# Substitutions at the interface between a minibinder and a DUF4258 protein

Target, a DUF4258 domain-containing protein from Thiocapsa imhoffii: MRDCKIRPPFSLSCRRGADSLSRASEASGSGLAMDFILTDHANKRCLKRRIQVDWIRQALQHPARIESDAEDDSLVHVLYPVPERVFRILRVIYNETVDPVSIVTAYFDDEVTDL

Starting minibinder, 86 residues: QYYNLKVRFKYSGNGFAYVRIVRKLLKQSSKDVGVNSNFRMYLEEKDGEEGFYIAIKSKKVVDAFKKEFNKYKEKRPDYKFELEEQ

In silico complex, binder last:
């Protein structure tokens, strides 16, 4: 898998692998990281699970809840109710120790009941 | 018992960047006081402004976070975010 499939109206860019030109367009005013990486491996998993990259982007931009991973201090969990899936809770897990952050996996977590 | 803080900012699609900053400050604060304190953050949008509610179980971490937040804000006055205690 190679490209982010959906061209979003949102500002957060999706990049494939370590290859990205969106960093070159730079974020001069803020000094904040504006991108995330969806590796080919993670992208394959999302396609298999029918998870659109746009939903991952929405989750990062509008997280309903943010949690630390219980086992790995480098990982962050974001929970987002996806309107297109009748507000099922999408759990996106990313590595926050790299820049841009790297999406490790995403899945619908139907065990979440307190959101 | 949870201690609640709110970090307010003008949200314009950059919420992700502010999450990274706030998490960095929280992790440093926990390290500063030697307390392994897990926390949860929740996004809230109200009247064109947005913020994160942060639930923390340690008063020591809260106090350290206020100090770390103020230090960061002095270093980056271009960032328009404010800390509120709930």
């Amino acid at each position: 898998m190679r490209d982010c499939k959906i061209r979003p109206p949102f500002s957060l860019s999706c990049r494939r692998g370590a290859d990205s030109l969106s960093r070159a367009s730079e974020a001069s005013g803020s000094g904040l990281a504006m991108d995330f990486i969806l590796t080919d491996h993670a992208n394959k998993r999302c396609l298999k699970r029918r998870i659109q990259v746009d939903w991952i982007r929405q989750a990062l931009q509008h997280p309903a809840r943010i949690e630390s991973d219980a086992e790995d201090d480098s990982l962050v969990h974001v929970l987002y109710p996806v309107p297109e899936r009748v507000f099922r809770i999408l759990r996106v897990i990313y590595n926050e120790t790299v820049d841009p952050v790297s999406i490790v996996t995403a899945y619908f977590d139907d065990e979440v009941t307190d959101l | 018992q949870y201690y609640n803080l709110k970090v307010r900012f003008k949200y314009s699609g950059n919420g992700f960047a502010y999450v990274r900053i706030v998490r960095k400050l929280l992790k440093q604060s926990s390290k500063d006081v030697g307390v392994n304190s897990n926390f949860r953050m929740y996004l809230e949008e109200k009247d064109g402004e947005e913020g994160f509610y942060i639930a923390i179980k340690s008063k020591k971490v809260v106090d350290a976070f206020k100090k770390e937040f103020n230090k960061y804000k002095e270093k980056r006055p271009d960032y328009k975010f404010e800390l509120e205690e709930q």

The site combined a hydrophobic patch, an acidic rim and an exposed strand. From the binder's first helix, Phe16 rested on target Leu60, Tyr94 and Val101, while Arg20, Arg23 and Lys27 formed salt bridges to the target's acidic cluster of Asp73, Glu96 and Asp99. The binder's second strand ran beside target Arg65 and Ile66.

All structures and binding effects described here came from computation rather than experiment. Each mutant was made from, and compared with, the baseline, meaning the best design up to that point. Substitutions always refer to the binder.

## The first helix and the neighbouring strands

The mutant combining A17L, R23N and M41R ranked far worse and could not be placed reliably on the target. It removed the helix arginine that had bonded to target Ser68 and Glu96, and put a charge where the strand methionine had lain against target Ile66. Either change could have been costly.

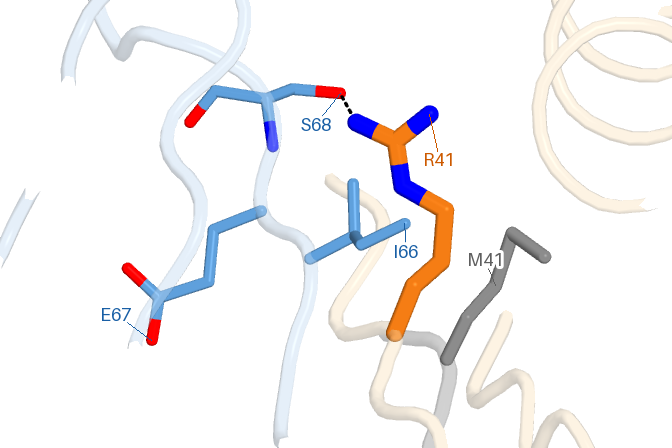
M41R beside target Ile66, Glu67 and Ser68, with the old side chain in gray, the new one in orange and target residues in blue. Only one of the repeated predictions is pictured each time, with dashes for its possible hydrogen bonds; only those that persist from model to model count as bonds in the text.

F52I, in the third strand, was predicted to impair binding severely, and no dependable complex emerged. Binder Phe52 had only grazed target Ile66, so direct contact hardly explained the loss; its ring may have supported the binder's own packing.

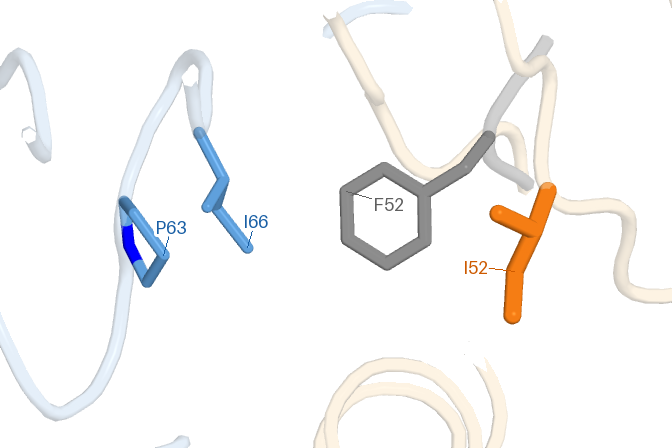
F52I near target Pro63 and Ile66.

Together, K27H, Y42F and F52N ranked worse, leaving the binding mode uncertain. Histidine, shorter and mostly neutral, was unlikely to preserve the salt bridges from binder Lys27 to target Asp73 and Glu96. The binder also lost the Phe52 ring and the hydroxyl of Tyr42, a residue that had leaned on target Arg65.

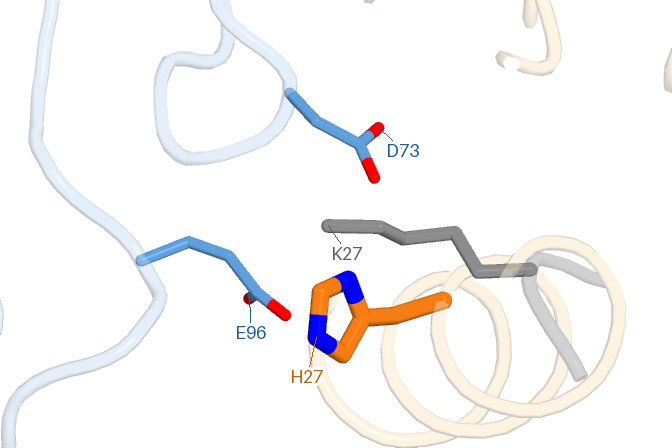
K27H with target Asp73 and Glu96.

R23H alone was predicted to diminish binding. The histidine still touched target Val76 and Glu96, but the salt bridge to Glu96 and hydrogen bond to Ser68 disappeared. As the binder shifted, its Leu43 left target His62, and new backbone bonding between its Phe39 and target Ser68 apparently did not compensate.

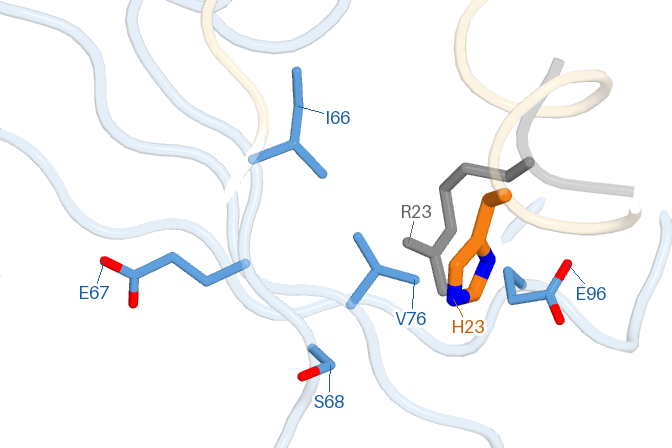
R23H among target Ser68, Val76 and Glu96.

In the second strand, F39N, M41F and Y42W gave a worse ranking and no trustworthy placement. Bulkier rings replaced the side chains lying on target Ile66 and Arg65, while a phenylalanine at the fringe of the interface became polar. Crowding along the strand was one possible cause.

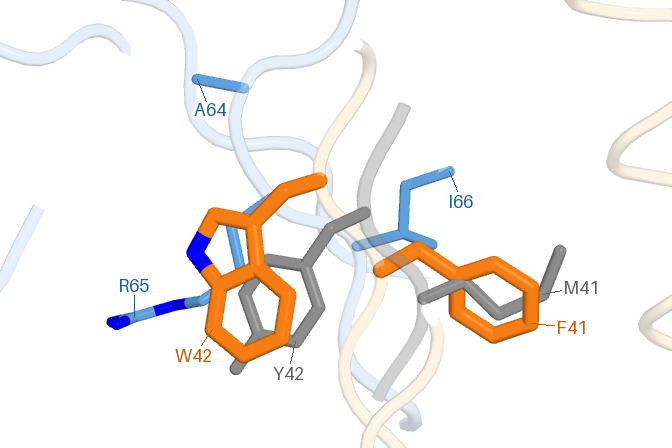
M41F and Y42W opposite target Ala64, Arg65 and Ile66.

Pairing R23H with L43M ranked worse, with the complex poorly defined. The arginine that had paired with target Glu96 was again absent, so the effect of replacing the strand leucine against target His62 and Pro63 could not be separated.

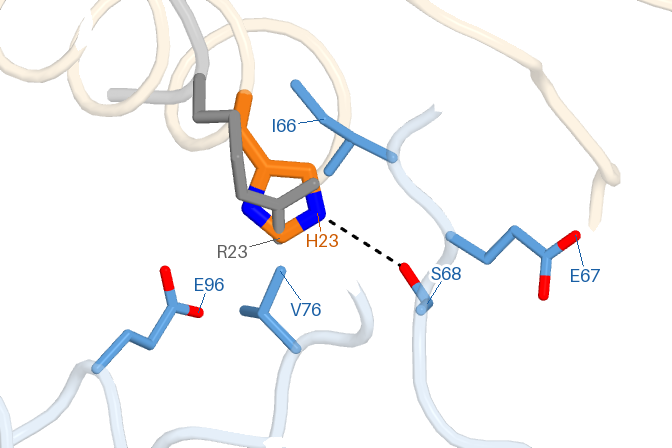
R23H with target Ile66, Ser68, Val76 and Glu96.

A17Y with M41W was predicted to diminish binding sharply, and the binder found no convincing position. Large aromatics replaced an alanine against target Leu32 and a flexible methionine against target Ile66, perhaps exceeding the room available.

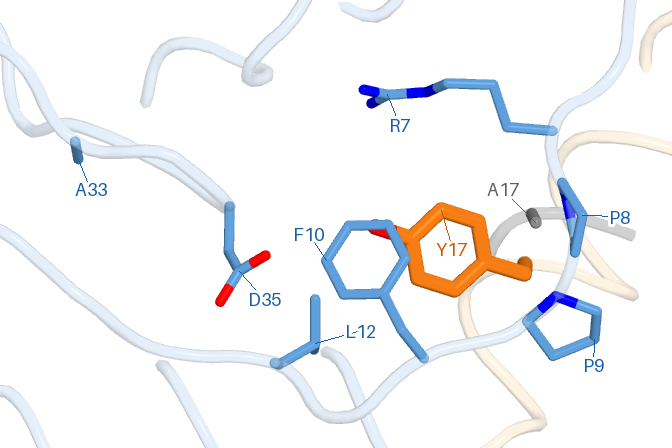
A17Y near target Pro9, Phe10, Ala33 and Asp35.

## The loops and the helix around Arg20

The combination of K10S, A17Q and K80E ranked better and became the baseline. Neither loop position, 10 or 80, held a persistent target contact before or after, and binder Gln17 gave up the alanine's contact with target Leu32. The binder shifted, however, and its Arg20 gained a hydrogen bond to the backbone of target Val98. The benefit seemed indirect and could not be assigned to one substitution.

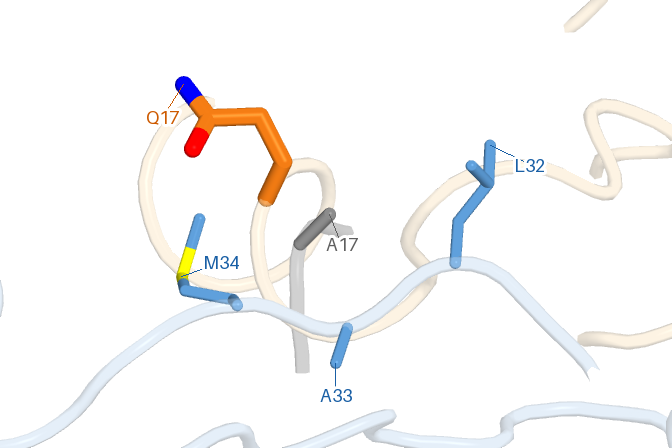
A17Q beside target Leu32, Ala33 and Met34.

On this baseline, S12R, R20H and E45M ranked far worse. Binder Arg20 had bonded to the backbone of target Glu96 and Val98, paired with Asp99 and lain against Val101; in the shifted complex, histidine merely brushed target Met34. Neither new loop residue engaged the target, making the lost arginine the likeliest cause.

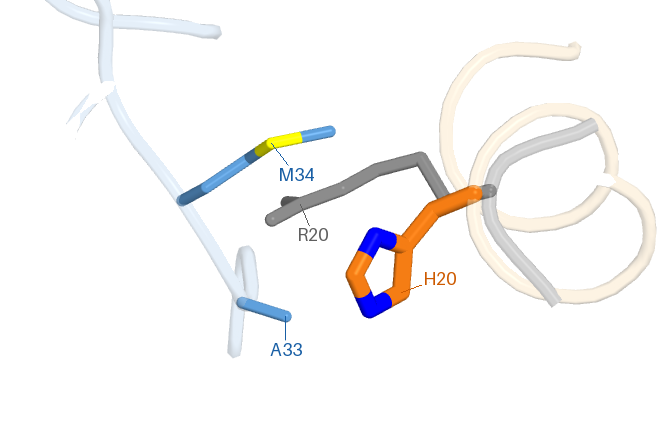
R20H near target Ala33 and Met34, with the old binder superimposed on the new pose.

E45Q left the ranking essentially unchanged and was not kept. This loop position went from no lasting contact to a glancing one with target His62, while the binder moved and its Arg40 stopped resting on target Arg65.

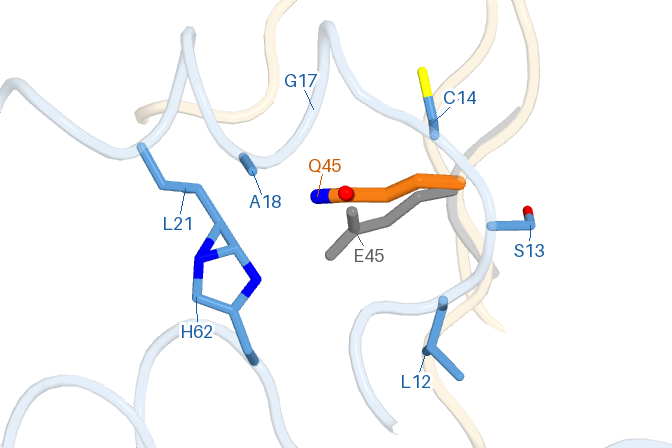
E45Q near target Leu12, Cys14 and His62, with the old binder superimposed on the new pose.

R20A was predicted to impair binding greatly, with no reliable arrangement of the two chains. A methyl group could supply neither the charge for target Asp99 nor hydrogen bonds to the adjacent backbone. This single substitution isolated the importance of binder Arg20.

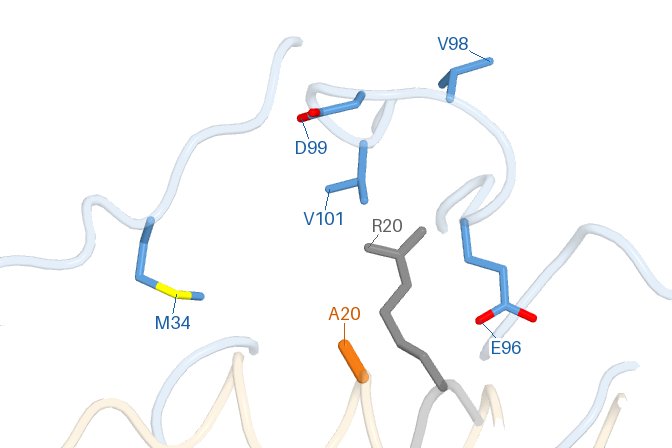
R20A facing target Glu96, Val98, Asp99 and Val101.

## The second strand and the flanking loops

M41R by itself ranked far worse and left the complex unresolved. Binder Met41 had met target Ile66 through both a backbone hydrogen bond and packing. Arginine has the same backbone groups, so the fault probably lay in its long, charged side chain occupying a hydrophobic position.

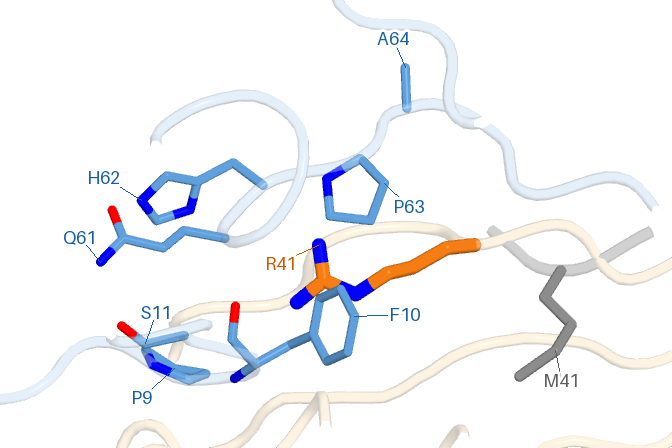
M41R near target His62, Pro63 and Ala64, with the mutant overlaid on the earlier design's pose.

For S12Y with R23H, the prediction was a large loss of binding, without a credible placement. Histidine again replaced the arginine serving target Ser68 and Glu96. Tyrosine, replacing a loop serine that had skimmed target Arg7, may have added to the cost, although the baseline had also changed since R23H was tried alone.

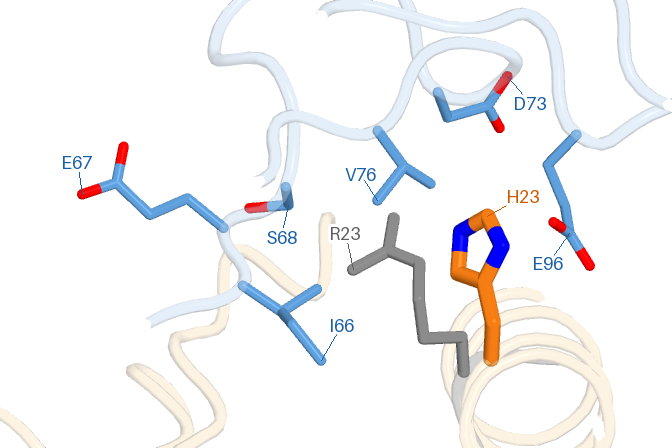
R23H surrounded by target Ser68, Asp73, Val76 and Glu96.

The loop substitutions E45P and E50N ranked far worse and yielded no well-defined complex. Binder Glu50 had touched target Pro9, whereas Glu45 had no stable partner on the target. Proline restricts the backbone and might have distorted the loop following the second strand.

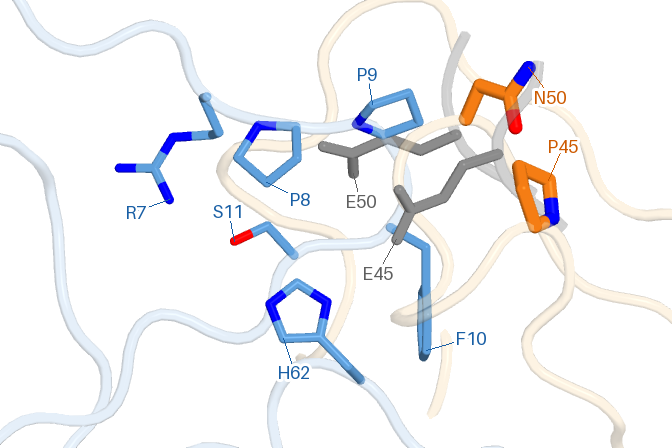
E50N and E45P near target Pro9 and His62, with the mutant overlaid on the earlier design's pose.

Y11D and N14K, in the loop before the first helix, were predicted to improve binding, and both were carried forward. The binder shifted, and its position 14 lost faint contacts with target Ser11 and Met34. Neither new residue held on to the target, so the contacts did not explain the gain.

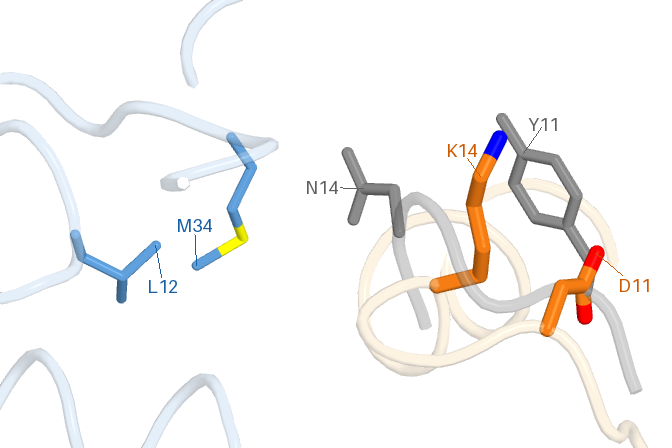
N14K and Y11D near target Leu12 and Met34.

## The helix face and the scaffold behind it

I56F with the reversion E80K ranked worse. Neither the third-strand position nor the loop position made sustained target contact in either design, yet the binder moved. Altered internal packing or surface charge may have been responsible.

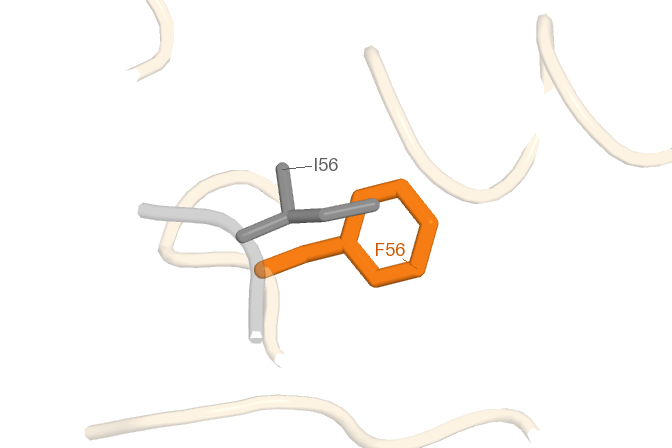
I56F, with no target residue close enough to be drawn.

G15I, in the first helix, was predicted to boost binding substantially and entered the baseline. Where glycine had made no lasting contact, isoleucine settled against target Pro63. Backbone hydrogen bonds also formed from binder Phe39 to target Ser68 and from binder Leu43 to target Ala64, and binder Glu45 gained a hydrogen bond to target His62. The hydrophobic side chain plausibly filled a gap and steadied the helix, allowing the strands to pair over a longer stretch.

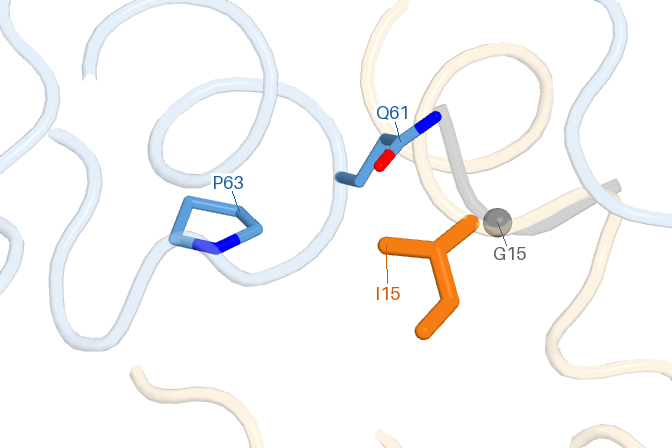
G15I beside target Gln61 and Pro63.

The mutant carrying V19F, R23E and R40D ranked far worse and could not be positioned with confidence. Binder Arg23 and Arg40 had formed salt bridges with target Glu96 and Glu67, respectively, so the charge reversals probably turned attraction into repulsion. Phenylalanine may also have been too large for the valine's place on target Ile66.

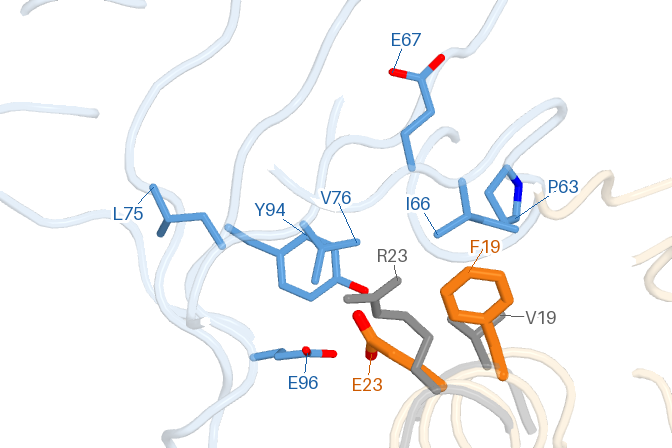
R23E and V19F near target Ile66, Val76 and Glu96, with the mutant overlaid on the earlier design's pose.

F9L, G51F and V61L were together predicted to impair binding. These positions, in the first strand, third strand and second helix, had no regular target contact before or after. Nevertheless, binder Arg20 lost its bond to target Val98, and binder Arg23 exchanged target Ser68 and Val76 for the backbone of Asp73. Changes within the fold seemed to have reached the interface, outweighing new packing of binder Phe39 on target Ile66 and Glu67.

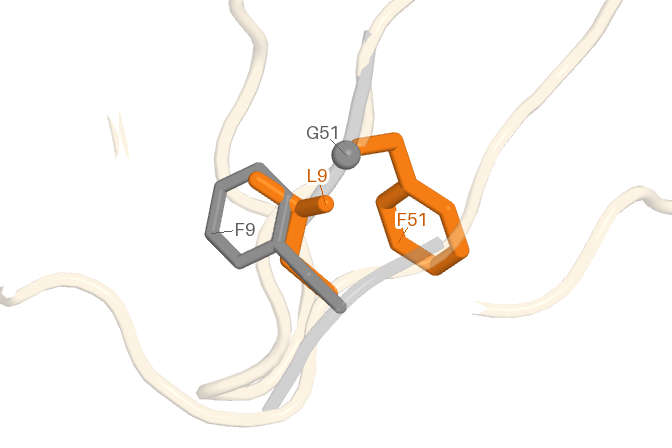
F9L and G51F, with no target residue close enough to be drawn.

## The interface as a whole

The best design carried K10S, Y11D, N14K, G15I, A17Q and K80E. It ranked far better than the start, and its interface was predicted with confidence.

Final sequence: QYYNLKVRFSDSGKIFQYVRIVRKLLKQSSKDVGVNSNFRMYLEEKDGEEGFYIAIKSKKVVDAFKKEFNKYKEKRPDYEFELEEQ

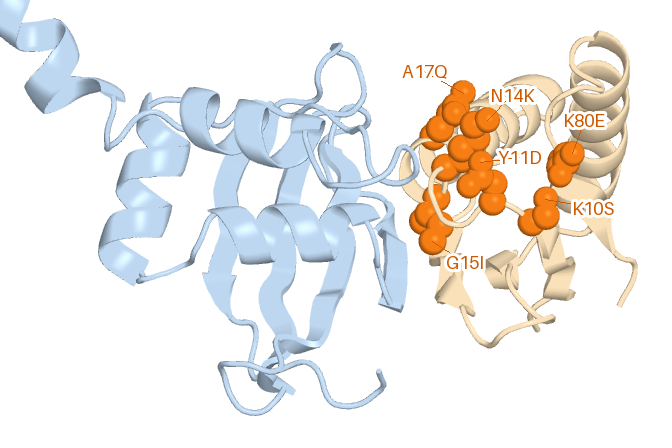
The final complex, with the target in pale blue, the binder in pale orange and side chains that differ from the start as orange spheres.

The predictions favored a helix presenting long, positively charged side chains to the target's acidic rim. Binder Arg20 served target Asp99 and the nearby backbone, and binder Arg23 served target Ser68 and Glu96; single substitutions supported both. Binder Lys27 paired with target Asp73 and Glu96, but was changed only in combination. Earlier in the helix, the favored design was hydrophobic, with binder Ile15 on target Pro63, binder Val19 on target Ile66, and binder Phe16, never varied, on target Met34, Leu60, Tyr94 and Val101.

Beside the helix, the predictions favored a strand pairing through the backbones of binder Phe39, Met41 and Leu43 with target Ser68, Ile66 and Ala64. Nonpolar binder Met41 and aromatic Phe52 covered target Ile66, while binder Arg40 and Glu45 added polar contacts to target Glu67 and His62. The predictions disfavored shortening or neutralizing the helix arginines at 20 and 23, placing arginine at binder position 41, and removing the ring at 52. On the less direct evidence of combined substitutions, they also argued against acidic residues at 23 and 40, large aromatics at 41, and repacking the scaffold behind the interface.